Engineer: The target is a MaoC family dehydratase from Microbacteriaceae: MTPLETSYGDIDDLVGRELGVADWCLVDQARVTEFARVTGDDQWIHTDGARAASGPFGGTVVHGYLSLAMLPMMTRTVLQIAGLASVINYGVNRVRFPRPIRVGLAVRDRITVRAVETSSVSKRLVLTHTVEIDDGGAKPGCVAETISLLIPAAGQDAA

The starting minibinder is: QDEDDDAWFEDGSWLEWIEIMLKWLEKQLKKGIKIPESDLEMAASFLESAEDLDPATYKAYEELLERIIEANR

Where is the site?

Analyst: It spans target strands around R94–R96 and T128–T130, the F97–P100 loop, and helices and loops from Q43 to V62. All structures and binding outcomes here are computed estimates, not measurements.

Engineer: Assume G12Y is introduced in a loop of the binder, which has no reliable pose yet. Is binding predicted to drop?

Analyst: No, it's predicted to rise, making this the working design. Y12 rests against target P98, P140 and V143, probably giving the loop a hydrophobic anchor that glycine cannot offer.

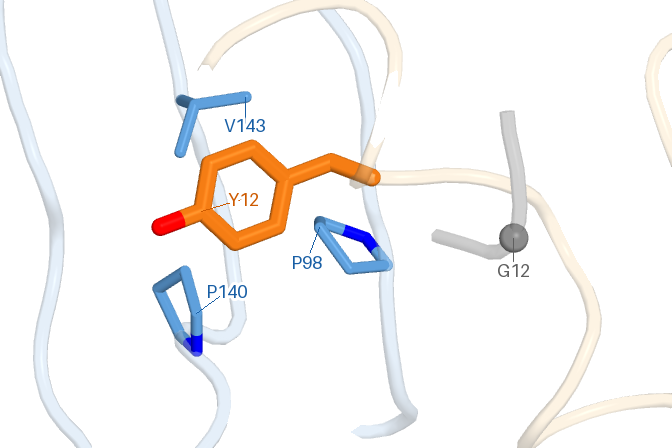
G12Y beside target P98, P140 and V143, with the old side chain gray, the new orange and target residues blue. Only one of the repeated predictions is pictured each time, with dashes for its possible hydrogen bonds; a bond that most other predictions lack is treated as absent in the text.

Engineer: Are D2E in a loop and A50L in helix 3 likely to strengthen binding? Neither original residue steadily touches the target.

Analyst: No, they probably weaken it. The pose becomes uncertain, and the contacts don't explain why.

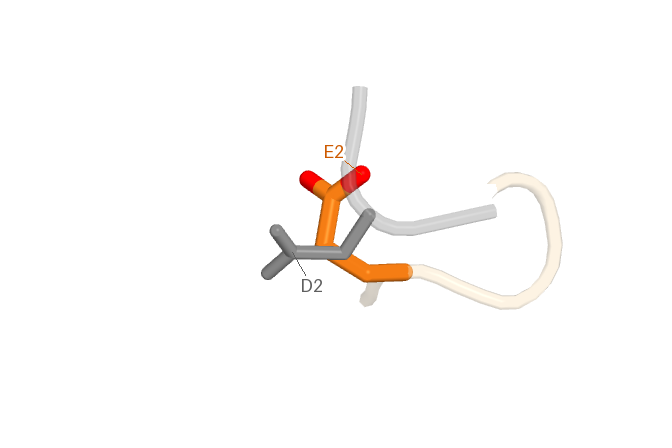
D2E, with no target residue close enough to draw.

Engineer: Binder F9, in helix 1, contacts target R94–R96 and V143, with a backbone hydrogen bond to R96. Binder W24, in helix 2, covers G55 and P56 and hydrogen-bonds to the S54 and G55 backbones. Does F9L with W24Y bind more tightly or more loosely?

Analyst: Neither; predicted binding is similar, so the working design stays. L9 keeps only R94 and R96, while Y24 retains the packing and the S54 bond. Related side chains apparently suffice.

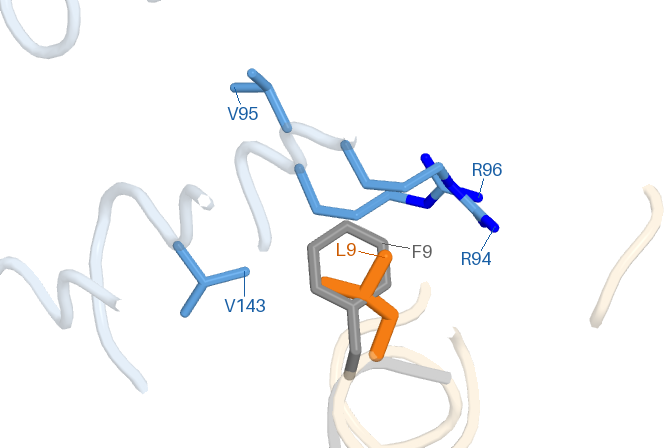
F9L beside target R94, V95, R96 and V143.

Engineer: How would W8L, Y12K and E16D change the interaction? W8 meets target T128 and V143, Y12 meets P98, P140 and V143, and E16 meets R99.

Analyst: They're predicted to weaken it, leaving no dependable pose. Removing both rings around V143 may be responsible, though no mutation is isolated.

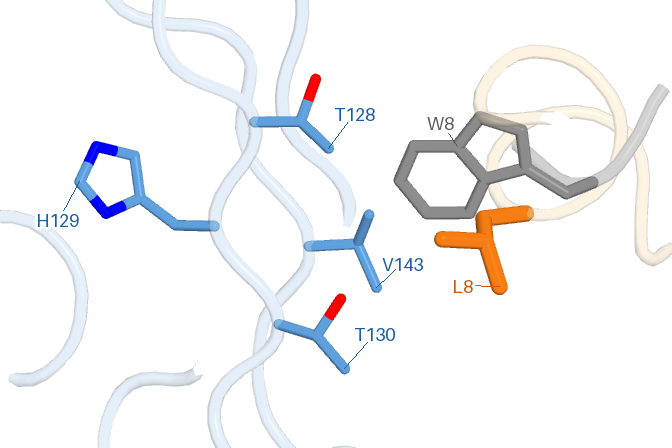
W8L beside target T128, H129, T130 and V143.

Engineer: Would W8D, F9D and W24K help or hurt? W8 and F9 share target V143, and W24 covers G55 and P56.

Analyst: Hurt, greatly, by prediction. No clear pose survives, plausibly because charges are costly to bury where aromatic rings sat.

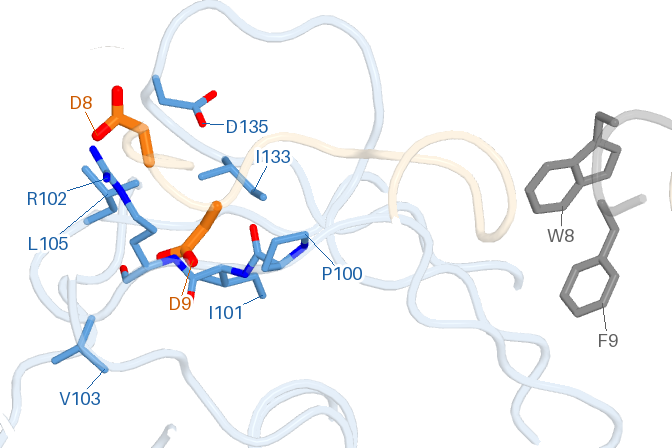
F9D and W8D laid onto the earlier pose, with target P100–V103, L105, I133 and D135.

Engineer: Helix 1's D5 grazes target R114. With D5E, is binding predicted to drop?

Analyst: No, it's predicted to stay level, and the mutation isn't kept. The longer E5 forms a salt bridge with R114 but approaches target E145, whose repulsion may offset that.

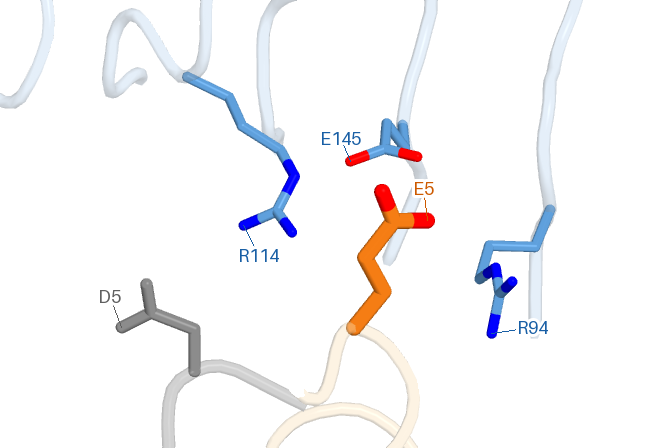
D5E beside target R94, R114 and E145.

Engineer: Loop residue W14 and helix 3's L53 make no steady target contact. Are W14N and L53Q likely to strengthen binding?

Analyst: Yes, likely, and both join the working design. N14 brushes target R96–P98, while Q53 stays clear. Binder Y12 gains a backbone hydrogen bond to R96 and E16 a salt bridge to K139, though D52 loses its bridge to R96. Shedding unused hydrophobic bulk may let the binder settle.

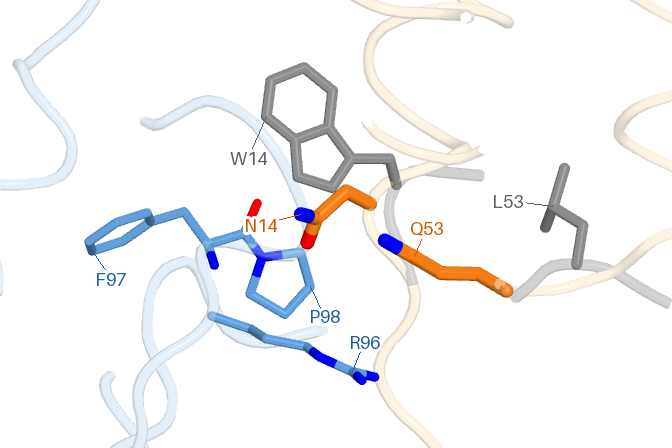
W14N and L53Q, with target R96, F97 and P98.

Engineer: D5 now bridges to target R114, and W24 still holds S54–P56. Does D5Y with W24G bind more tightly or more loosely?

Analyst: More loosely, in the prediction. The pose shifts: Y5 reaches target T128 and the A144 and E145 backbones, but G24 only skims P56, and binder W8 loses T128. The new contacts seemingly cannot replace the lost ring and charge pair.

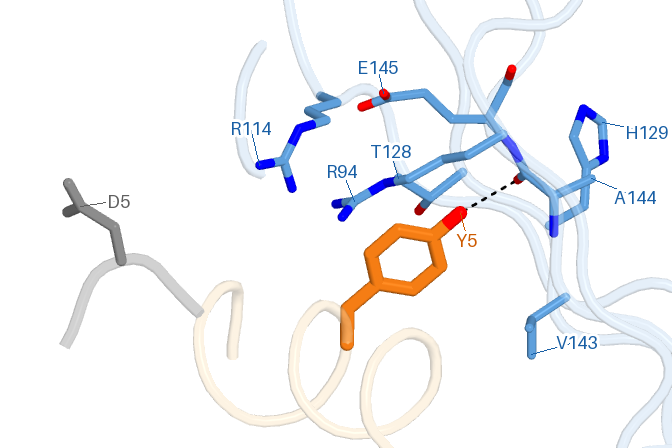
D5Y beside target R94, R114, T128, H129 and V143–E145.

Engineer: How would D6F, Y12F and I20Y change things? D6 pairs with target R94, Y12 lies against P98, P140 and V143, and helix 2's I20 touches F57 and P100.

Analyst: They're predicted to weaken binding sharply, with no trustworthy pose. A lost salt bridge, a missing hydroxyl or crowding at position 20 could each contribute.

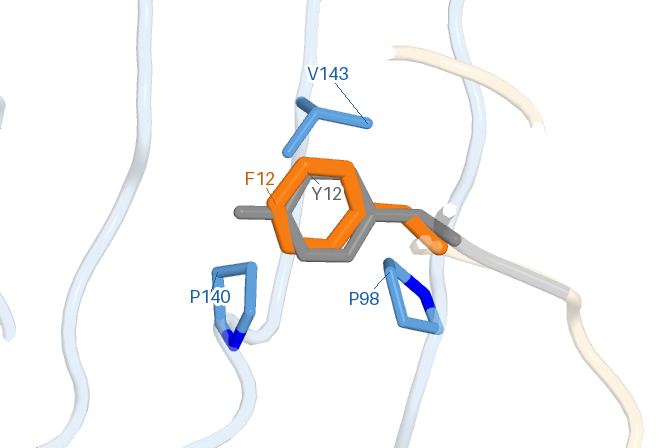
Y12F beside target P98, P140 and V143.

Engineer: Would D5E, S13P and L15S help or hurt? D5 pairs with target R114, loop residue S13 grazes P98, and helix 2's L15 has no steady partner.

Analyst: Help, as modelled, and all are kept. E5 adds a backbone hydrogen bond to R114, S15 hydrogen-bonds to K139, and P13 brushes R96 and P98. Binder W8 gains T130 and A144, although the Y12–R96 bond and E16–K139 bridge go. Proline may stiffen the loop, but the credit can't be divided.

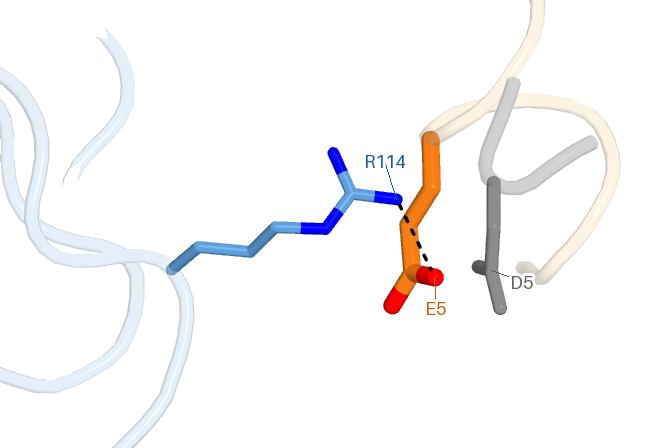
D5E beside target R114.

Engineer: Helix 3's F46 leans on target F57. With F46W, is binding predicted to drop?

Analyst: Yes, it's predicted to drop. W46 also reaches I45, but binder N14 loses its packing with F97, and D52 with R96. The larger ring may nudge the binder out of place.

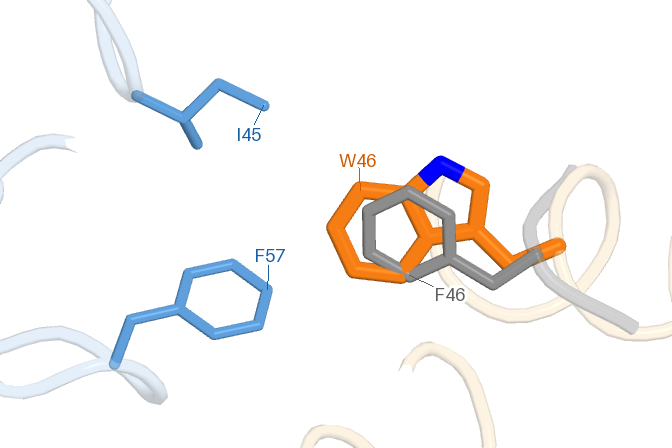
F46W beside target I45 and F57.

Engineer: Is F46W with E16D and E26Q likely to strengthen binding? F46 meets target F57, and E26 has no steady contact. E16 bonds backbone to backbone with P98, touches K139 and bridges to R99.

Analyst: No, it probably weakens it. D16 moves its salt bridge to K139, Q26 stays clear, and W46 adds I45 while binder D52 loses its R96 packing. F46W alone could account for the decline.

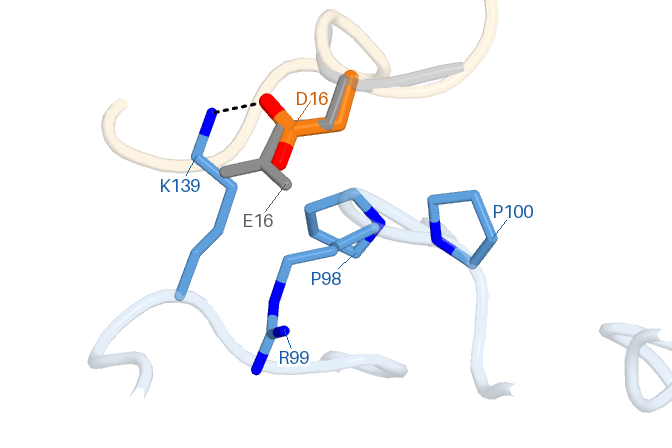
E16D beside target P98, R99, P100 and K139.

Engineer: Does E16D with D2E bind more tightly or more loosely? E16 pairs with target R99, while D2 has no partner.

Analyst: Neither, by prediction, so nothing is kept. E2 stays free, and D16 keeps the P98 bond while pairing with K139. Either acid seems to suit these basic neighbours.

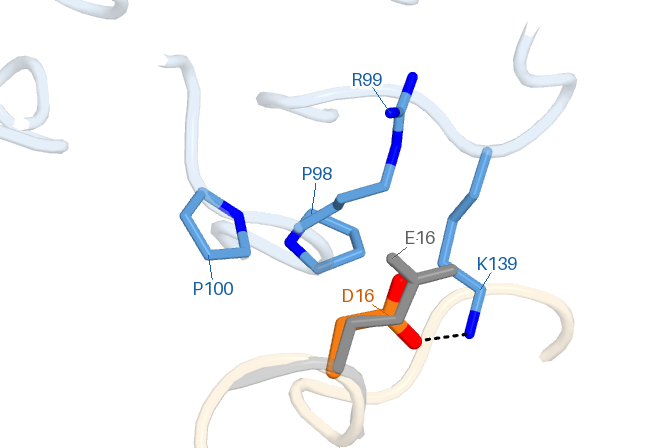
E16D near target P98–P100 and K139.

Engineer: How would just E16D and F46W, at the contacts with target R99 and F57, change the interaction?

Analyst: They're expected to weaken it. D16 again pairs with K139, W46 reaches I45, and binder D52 loses its R96 packing. That loss accompanies every W46 variant, pointing to the tryptophan.

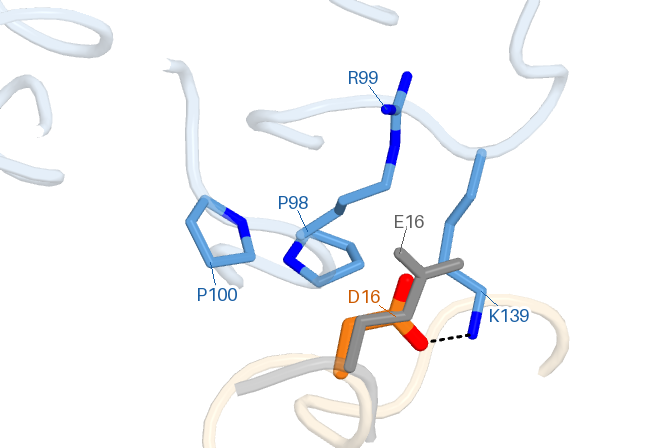
E16D with target P98, R99, P100 and K139 drawn.

Engineer: In helix 3, S38 and D39 lightly touch target R51, and D39 also W44. Would S38D and D39E help or hurt?

Analyst: Help, the predictions say, and both enter the working design. Each forms a salt bridge with R51, and E39 lies against W44. Added charge and reach probably secure this edge.

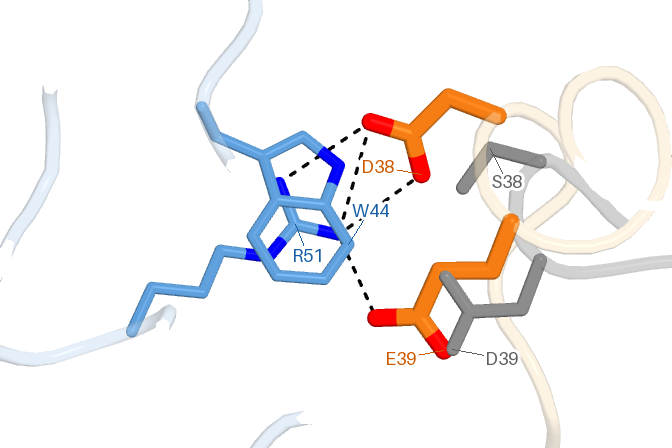
S38D and D39E beside target W44 and R51.

Engineer: Assume D38A is introduced where D38 pairs with target R51. Is binding predicted to drop?

Analyst: Yes, it is, so D38 stays. A38 makes no steady contact, and binder I20 loses P56. This suggests the acid itself matters.

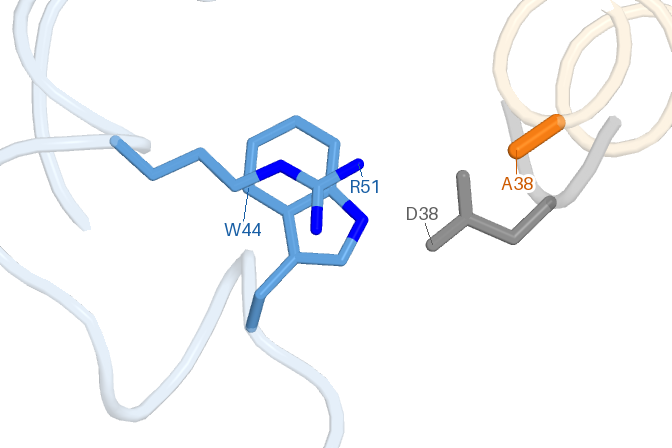
D38A near target W44 and R51.

Engineer: A50 still has no steady target contact. Is A50L alone likely to strengthen binding?

Analyst: Yes, likely, and it's kept. L50 also stays off the target, but binder Q53 now meets R96, while the S15–K139 bond and D52–R96 bridge vanish. Leucine may act through the binder's own packing. Its earlier setback came with D2E in a different background.

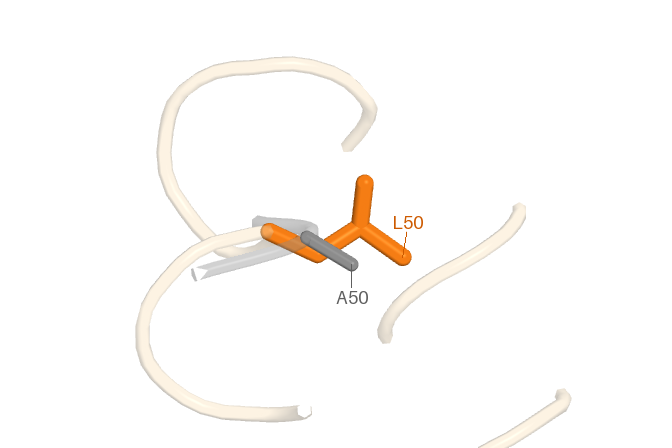
A50L, with no target residue close enough to draw.

Engineer: Q53 rests against target R96. Does Q53E bind more tightly or more loosely?

Analyst: More loosely, as computed, so Q53 stays. E53 keeps the contact and adds a salt bridge, so the contacts don't explain it. Repulsion from binder D52 is one possibility.

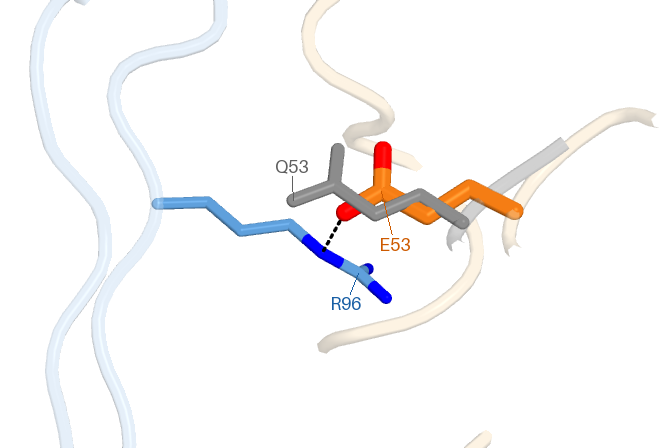
Q53E beside target R96.

Engineer: Helix 1's E10 grazes target R96. How would E10D change the interaction?

Analyst: It likely wouldn't, and E10 remains. D10 touches R96 just as lightly, so length probably matters little here.

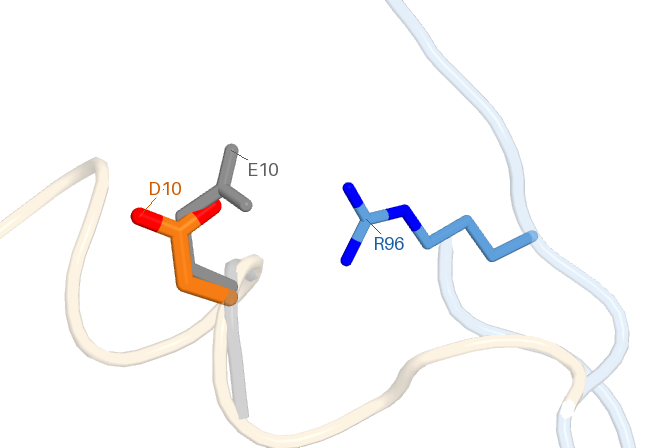
E10D beside target R96.

Engineer: Which design is best overall?

Analyst: The one with D5E, G12Y, S13P, W14N, L15S, S38D, D39E, A50L and L53Q. It has a confident modelled interface and far better predicted binding than the start: QDEDEDAWFEDYPNSEWIEIMLKWLEKQLKKGIKIPEDELEMAASFLESLEDQDPATYKAYEELLERIIEANR

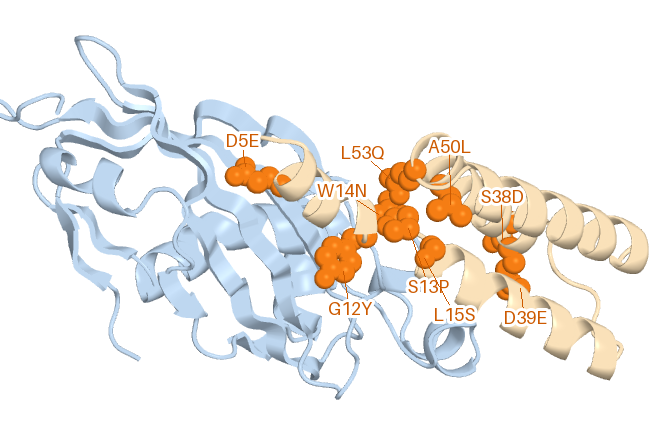
The final complex, target pale blue and binder pale orange, with changed side chains as orange spheres.

Engineer: What does this target want from a binder?

Analyst: The predictions favor a hydrophobic centre with acidic edges. Binder W8, F9 and Y12 surround target V143, while W17, I20, M21, W24 and F46 cover the surface around P56, F57 and P100. Leucine at 9 and tyrosine at 24 appear tolerated together. Acids suit positions 5 and 6 near R114 and R94, 16 near R99 and K139, and 38 and 39 near R51. N14 hydrogen-bonds to the F97 backbone, and leucine is favored at 50.

They disfavor tryptophan at 46, alanine at 38, and combinations that swap the central aromatics for charges or glycine. Position 53 does better with glutamine than glutamate, so an extra salt bridge doesn't guarantee a predicted gain.